Design review of a nanobody against the UmuC domain of DNA polymerase IV

The starting design was a 123-residue nanobody with no dependable predicted position on its target, the UmuC domain of DNA polymerase IV from Picrophilus torridus. Every structure and binding outcome here was computed, not measured.

Target sequence: IMLIDFDYFFAQVEEINDPSLKGKPVVVSVYSGRNERSGAVATSNYEARALGIKSGMPLYRALEIGKNRAVFLPIRKDFYQKYSDKIMDIISEYSEKMEIASIDEAYIDIDGNDCKIGIANEIKNRILNETGIKVSIGIGINKVIAKMAAEMAKPNGIKCISADETGEFLNNIKINDIPGIG

Starting nanobody: QVQLVESGGALVQPGGSLRLSCAASGFTSGIWSMRWYRQAPGKEREWVAGIYIRSSRISYEDSVKGRFTISRDDARNTVYLQMNSLKPEDTAVYYCAAHARGPSNPNILISYWGQGTQVTVSS

Folding the sequences together gives this model.
């Protein structure tokens, strides 16, 4: 299983579309509609993450941290969807079966027992060349392992957790990563 | 019931033209892309051309660029492959394929294939 995850997708699309944002902390926000401070951070680029602003953060808190240093943009999902569609088109060429998990995440089945790093590099390069978008790719025996591998590969990387490595990998993360253990 | 039906395959002389059709029916959750593949005797199936519904992108394999044109009739869910300047090496069974959203889970794209139509380019 290969997971392709589009790095800080909404902010990345905004950066590509407006070169003046390059190098600046960029925060894409979802507003709750009550006022300018109500809502949450949808995504932030790595410059903004360096300030401590991350996805899911309450907007009033992100505004306090970002103040005069960060650019805050409203979410434009229809615009980002156009980029996502182009990326999904490219990914679909590599597998008979593909799951579109979200606007910025897809799973495909890959043949064989090896990590298929060559195919992963080809996918990354085509997406970058054709859309300008950087992605991270995780490879594992199932969706859970592939997603964990992709998280380890961020940003702009590839990580494979082979079948042989899976047991040791799971033992190292069991207690810390099991949600809802009460 | 999901179905792809190709038609238009024939025997034609080198330099001639053919138009292939692929009619799609039963795709209730939507079609993502429609594509043409071909398979010559003793060879692996190869991609020829594709059209992506939502992005409106069209692409061609290098050896057919300038000779083949893919087009779509949106109202009929039908895709055409106009083949001009045909060569003996274009002889193959031509298959229509679609990536379409799954009926139970529209977030999963599944490949569907037609049964193929024979194109023979010979003197």
């Amino acid at each position: 299983i290969m997971l392709i995850d589009f790095d800080y997708f909404f902010a990345q699309v905004e950066e590509i579309n407006d070169p003046s944002l390059k190098g600046k902390p960029v925060v894409v926000s979802v507003y709750s509609g009550r006022n300018e401070r109500s809502g949450a951070v949808a995504t932030s680029n790595y410059e903004a993450r360096a300030l401590g602003i991350k996805s899911g953060m309450p907007l009033y808190r992100a505004l306090e941290i970002g103040k005069n240093r960060a650019v805050f943009l409203p979410i434009r999902k229809d615009f980002y969807q156009k980029y996502s569609d182009k990326i999904m088109d490219i990914i679909s060429e590599y597998s008979e079966k593909m799951e579109i998990a979200s606007i910025d995440e897809a799973y495909i089945d890959i043949d064989g027992n090896d990590c298929k790093i060559g195919i992963a590099n080809e996918i990354k390069n085509r997406i970058l060349n054709e859309t300008g978008i950087k992605v991270s790719i995780g490879i594992g025996i199932n969706k859970v392992i592939a997603k964990m591998a992709a998280e380890m590969a961020k940003p702009n990387g590839i990580k494979c957790i082979s079948a042989d490595e899976t047991g040791e990998f799971l033992n190292n993360i069991k207690i810390n990563d099991i949600p809802g253990i009460g | 019931q999901v179905q792809l039906v190709e038609s238009g395959g024939a025997l034609v002389q080198p330099g001639g033209s053919l138009r292939l059709s692929c009619a799609a029916s039963g795709f209730t959750s939507g079609i993502w892309s429609m594509r043409w593949y071909r398979q010559a005797p003793g060879k692996e199936r190869e991609w020829v051309a594709g059209i992506y519904i939502r992005s409106s992108r069209i692409s061609y394999e290098d050896s057919v660029k300038g000779r083949f044109t893919i087009s779509r009739d949106d109202a009929r869910n039908t895709v055409y492959l106009q083949m001009n300047s045909l060569k003996p090496e274009d002889t193959a069974v031509y298959y229509c394929a679609a990536h379409a959203r799954g009926p139970s889970n529209p977030n999963i794209l599944i490949s569907y294939w037609g049964q193929g139509t024979q194109v023979t380019v010979s003197s």

Residues are numbered sequentially along each chain, not by an antibody scheme. Each trial made one or two swaps in the best nanobody so far, called the reference.

Trial 1 combined Trp32His in CDR1 with Tyr52Lys in CDR2. Without a settled pose, neither aromatic residue had contacts that could be assigned. With these swaps, the nanobody was predicted to bind less readily, and both were dropped. The variant also lacked a reliable pose, so no contact explained the decline.

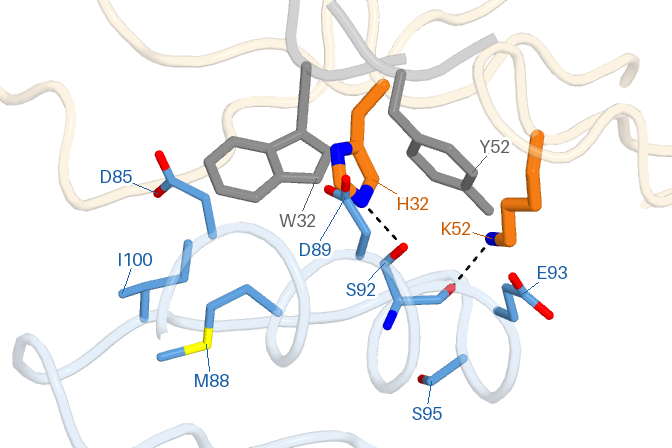
Trp32His and Tyr52Lys are shown with target Asp85, Met88, Asp89 and Glu93, with old side chains in gray, new ones in orange and target residues in blue. Throughout, dashed lines are the polar contacts of just the one model drawn; only those that persist from model to model count as bonds in the text.

Trial 2 made Ser59Lys in CDR2, where the serine likewise had no assignable partner. The swap seemed to help predicted binding, and the variant became the reference. The nanobody now took a defined pose, with Lys59 forming a salt bridge to Glu93 on a target helix. That attraction probably outweighed any repulsion from the target's nearby Arg126.

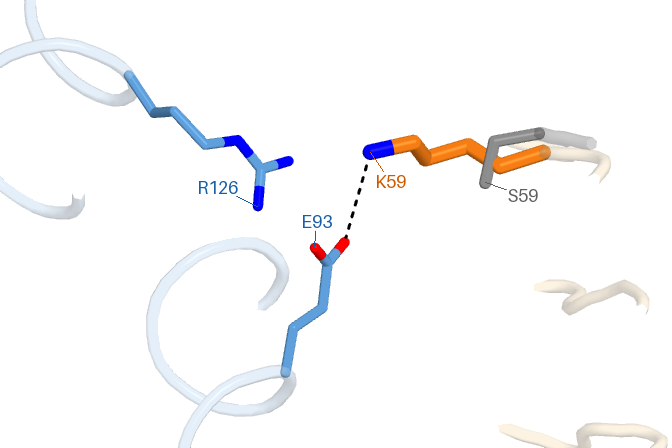
Ser59Lys is shown with target Glu93 and Arg126.

Trial 3 paired His99Gln with Ser111Lys in CDR3. The histidine had rested against target Ser92 and hydrogen-bonded to the backbone of target Ser95 and Glu96. The serine had lain against Glu96, a target loop residue, and bonded to its backbone. Adding the pair left the modelled grip about the same, and the reference stayed. Gln99 hydrogen-bonded to target Ser92, while Lys111 kept the main-chain pairing with target Glu96 and added a salt bridge to it. The nanobody's Lys59 lost its own bridge, however, so gains and losses may have cancelled.

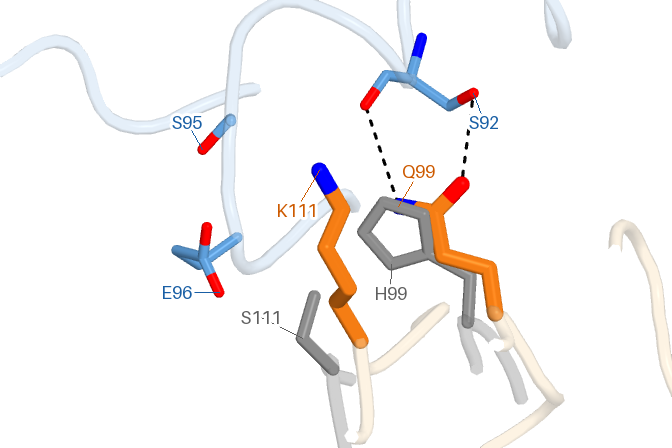
His99Gln and Ser111Lys are shown with target Ser92, Ser95 and Glu96.

Trial 4 tried His99Arg and Ser111Asn, replacing the same two contacts with target Ser92, Ser95 and Glu96. All told, this variant was predicted to bind more weakly and was set aside. It had no trustworthy pose, and the loss could not be assigned to either swap.

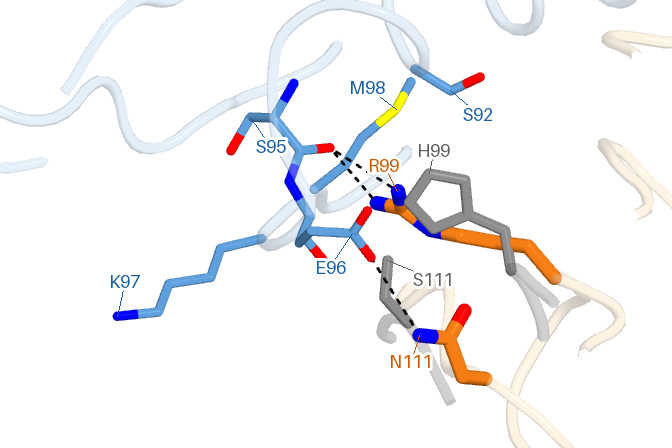
His99Arg and Ser111Asn are shown with target Ser92 and Ser95 through Met98.

Trial 5 made Trp32Lys. The tryptophan had lain against target Met88 and Ile100 and hydrogen-bonded to target Asp89. The model suggested that the swap hindered recognition, so Trp32 stayed. Lys32 formed a salt bridge with target Asp89, but the pose shifted, and the nanobody's Tyr52 and Ser55 lost contacts with the helix. A charge pair apparently could not replace a broad ring covering hydrophobic side chains.

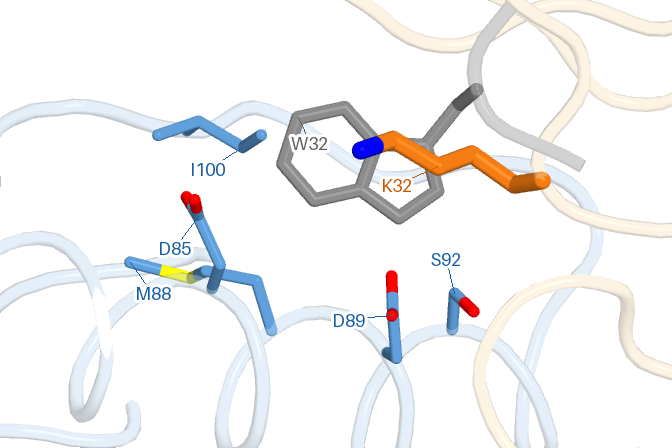
Trp32Lys is shown with target Met88, Asp89 and Ile100.

Trial 6 combined Tyr52Phe with Ser111Pro. The tyrosine had touched target Asp89 and Glu93, hydrogen-bonding to the latter, and the serine had paired with the backbone of target Glu96. Carrying both swaps, the nanobody was expected to bind less readily, and neither was kept. Phe52 retained only its packing against target Glu93, and Pro111 merely grazed target Glu96. Phenylalanine lacks the hydroxyl and proline lacks the backbone NH, so either missing donor could have been responsible.

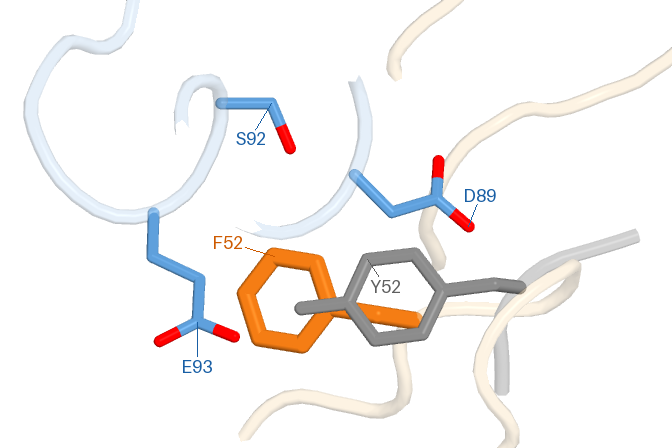
Tyr52Phe is shown with target Asp89, Ser92 and Glu93.

Trial 7 made Arg101Tyr and Ser111Thr in CDR3. The arginine had no consistent partner, while the serine had held target Glu96. The pair appeared to help binding in the prediction, and both entered the reference. Thr111 preserved the serine's contacts, and Tyr101 only brushed target Ile100. Elsewhere, the nanobody's Trp32 reached target Asp85, its Arg35 bonded to target Ser92, and its Arg57 bridged to target Asp89. The benefit may have come from better seating overall, though neither swap was tested alone.

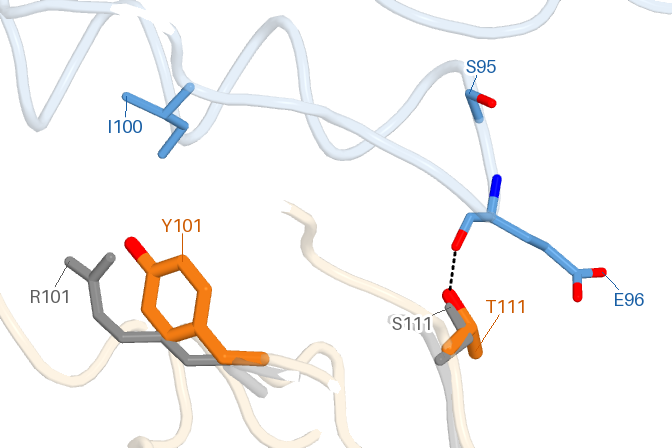
Arg101Tyr and Ser111Thr are shown with target Ser95, Glu96 and Ile100.

Trial 8 paired Arg54Trp in CDR2 with Thr111Arg. Arg54 had formed a salt bridge with target Asp85, and Thr111 had bonded to the backbone of target Glu96. Grafting these onto the reference greatly loosened its predicted grip, and they were discarded. No reliable pose remained. Losing the bridge and crowding position 111 were both plausible causes, although a long lysine had fitted there in trial 3.

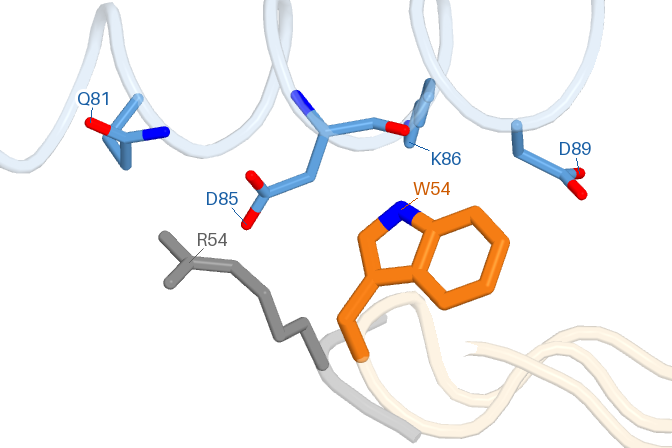
Arg54Trp is shown with target Gln81, Asp85, Lys86 and Asp89.

Trial 9 made Ile108Leu in CDR3, where the isoleucine had sat against Lys97 and Glu99 on a target strand. Overall, the variant was computed to bind more weakly, so Ile108 stayed. Leucine touched the same two residues, and the contacts offered no clear explanation. Isoleucine's beta branching may have better suited an extended backbone.

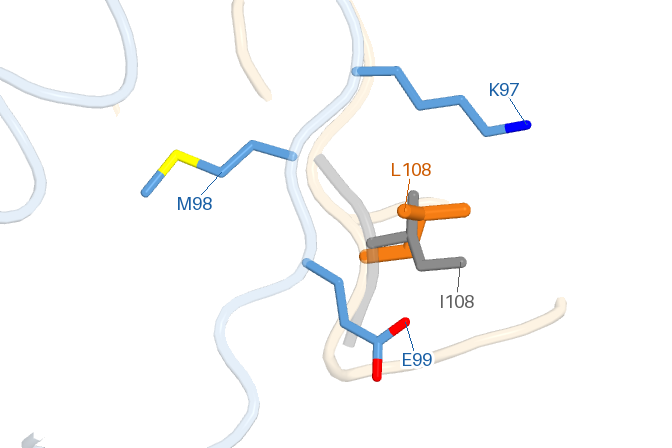
Ile108Leu is shown with target Lys97, Met98 and Glu99.

Trial 10 combined Ser55Tyr in CDR2 with Ile110Tyr in CDR3. The serine had hydrogen-bonded to target Asp89, and the isoleucine had scarcely reached target Glu96. The model indicated that the pair severely hindered recognition, and the reference stood. The variant could not be placed with confidence. A bulky ring may not have fitted where the small serine had bonded, but this trial alone could not separate the swaps.

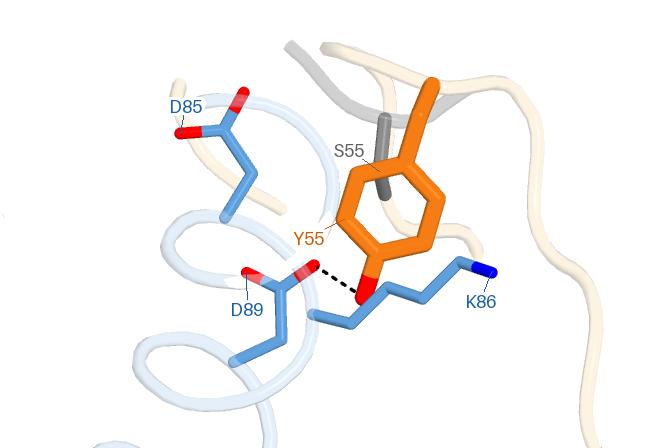
Ser55Tyr is shown with target Asp85, Lys86 and Asp89.

Trial 11 made Lys59Ser and Ile110Arg. The lysine had bridged to target Glu93, and the isoleucine had lightly touched target Glu96. So changed, the nanobody was predicted to bind less readily, and both swaps were dropped. Ser59 found no lasting partner, while Arg110 sat near the like charge of target Lys97. Losing the bridge probably mattered, in keeping with trial 2, and repulsion may have added to the cost.

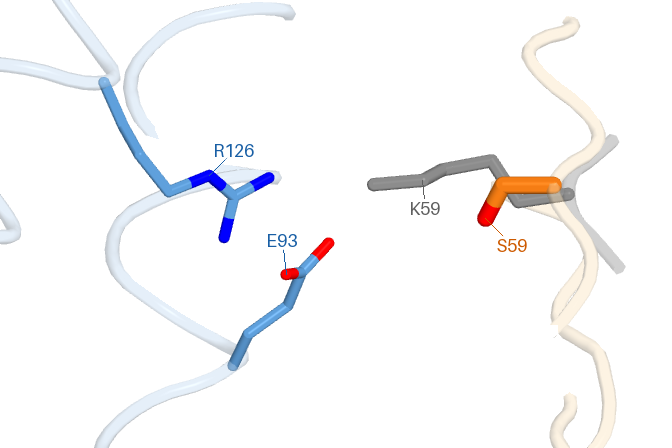
Lys59Ser is shown with target Glu93 and Arg126.

Trial 12 paired Arg57Asn in CDR2 with His99Leu. The arginine had bridged to target Asp89 while lying against target Lys86, and the histidine had rested on target Ser92. These swaps seemed to help modelled binding and were carried forward. Asn57 only skimmed target Asp89, as Leu99 did target Ser92 and Glu96, so the contacts did not explain the gain. Removing a positive charge beside target Lys86 was one possible contribution.

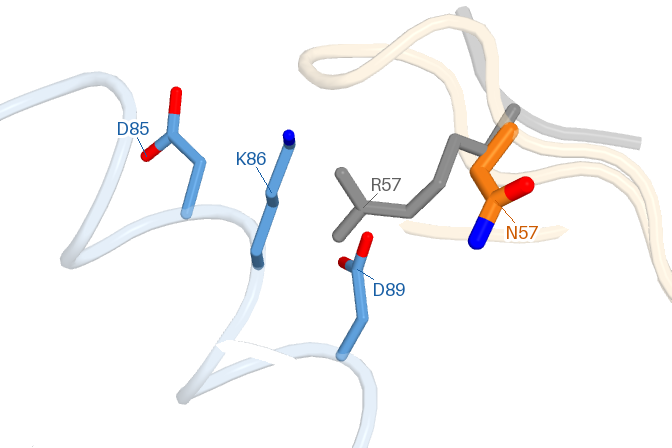
Arg57Asn is shown with target Asp85, Lys86 and Asp89.

Trial 13 made Tyr52His, replacing the ring that had lain across target Asp89 and Glu93 and bonded to the latter. The swap sharply loosened the computed grip and was rejected. His52 touched target Asp85 instead, and the nanobody's Arg35, Arg54 and Ser55 each lost a contact with the helix. The shorter ring probably could not reach target Glu93, unsettling its neighbours.

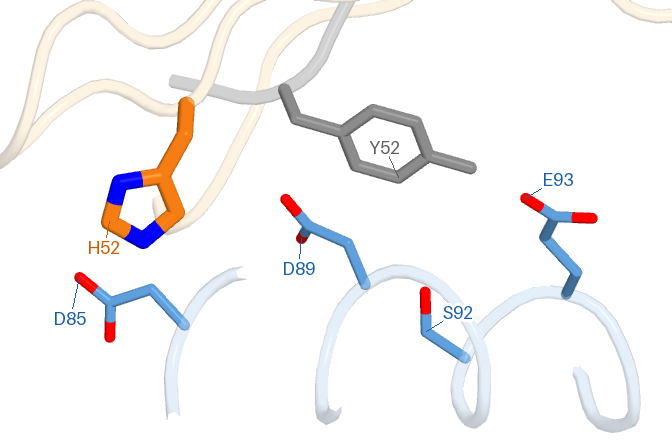
Tyr52His is shown with target Asp85, Asp89, Ser92 and Glu93.

Trial 14 combined Trp32His with Ile108Arg. The tryptophan had covered target Asp85, Met88 and Ile100 and bonded to target Asp89, while the isoleucine had touched target Lys97 and Glu99. On balance, the variant was expected to bind more weakly and was not kept. His32 still bonded to target Asp89 but lost the hydrophobic contacts. Arg108 bridged to target Glu99 but approached target Lys143, and the nanobody's Leu109 lost its packing against target Met98. As in trial 5, a new salt bridge seemed a poor trade for nonpolar contact.

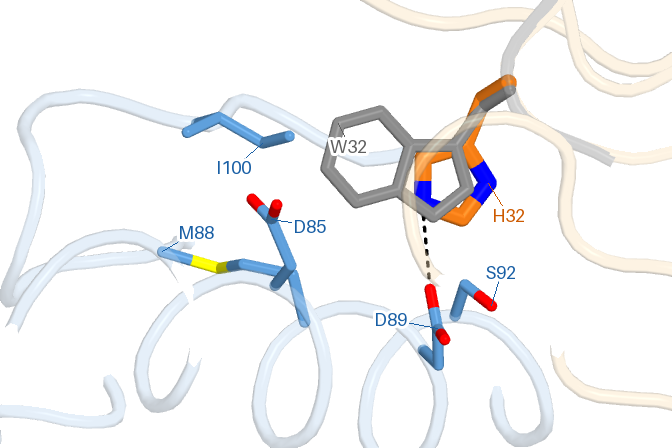
Trp32His is shown with target Asp85, Met88, Asp89 and Ile100.

Trial 15 made Ile110Tyr alone, where the isoleucine had only glancing contact with target Glu96. The model suggested slightly enhanced recognition, and the variant became the reference. Tyr110 lay against target Lys97, perhaps using its ring to cover the lysine's hydrocarbon stem. This pointed to Ser55Tyr as the likelier cause of the decline in trial 10, although the reference had since changed.

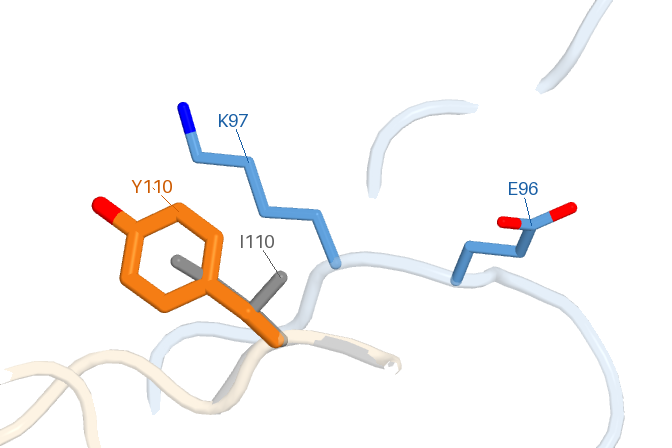
Ile110Tyr is shown with target Glu96 and Lys97.

Trial 16 made Tyr52Lys alone, at the tyrosine touching target Asp89 and hydrogen-bonded to target Glu93. With lysine there, the nanobody was predicted to bind far less readily, so Tyr52 stayed. No dependable pose survived. Despite its acidic surroundings, this position apparently needed the ring and hydroxyl more than a positive charge.

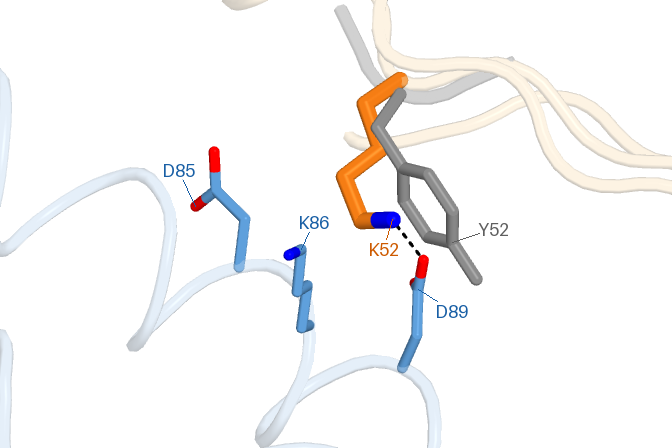
Tyr52Lys is shown with target Asp85, Lys86 and Asp89, with the old nanobody laid onto the new pose.

The best design was the reference from trial 15, carrying Arg57Asn, Ser59Lys, His99Leu, Arg101Tyr, Ile110Tyr and Ser111Thr. It had a confidently modelled interface and was predicted to bind far better than the start.

Final nanobody: QVQLVESGGALVQPGGSLRLSCAASGFTSGIWSMRWYRQAPGKEREWVAGIYIRSSNIKYEDSVKGRFTISRDDARNTVYLQMNSLKPEDTAVYYCAALAYGPSNPNILYTYWGQGTQVTVSS

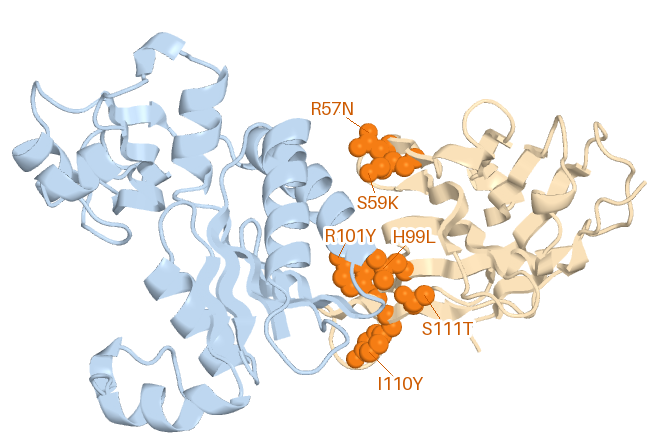
The whole final complex is shown with the target in pale blue, the nanobody in pale orange and side chains that differ from the start as orange spheres.

The predictions favored a binder that held both the target's acidic helix and the strand following it. Along the helix, they favored positive side chains at binder positions 54 and 59, facing target Asp85 and Glu93, and probably a small hydrogen-bonding residue at 55, facing target Asp89. The binder's Arg35 bonded to target Ser92 but was never varied. Tryptophan was preferred at binder position 32, covering target Met88 and Ile100, and tyrosine at 52, reaching target Glu93.

Along the strand and its adjoining loop, the binder's Asn107, Leu109 and Thr111 paired backbone to backbone with target Ile100, Met98 and Glu96, and its framework Trp113 also bonded to that glutamate. Here the predictions favored isoleucine at binder position 108, a small hydroxyl-bearing residue at 111 and, slightly, tyrosine at 110. They disfavored lysine or histidine in place of the aromatics at 32 and 52, and even the modest change to leucine at 108. On the weaker evidence of paired swaps, they also disfavored bulk at 55, positive charge at 110 and proline at 111.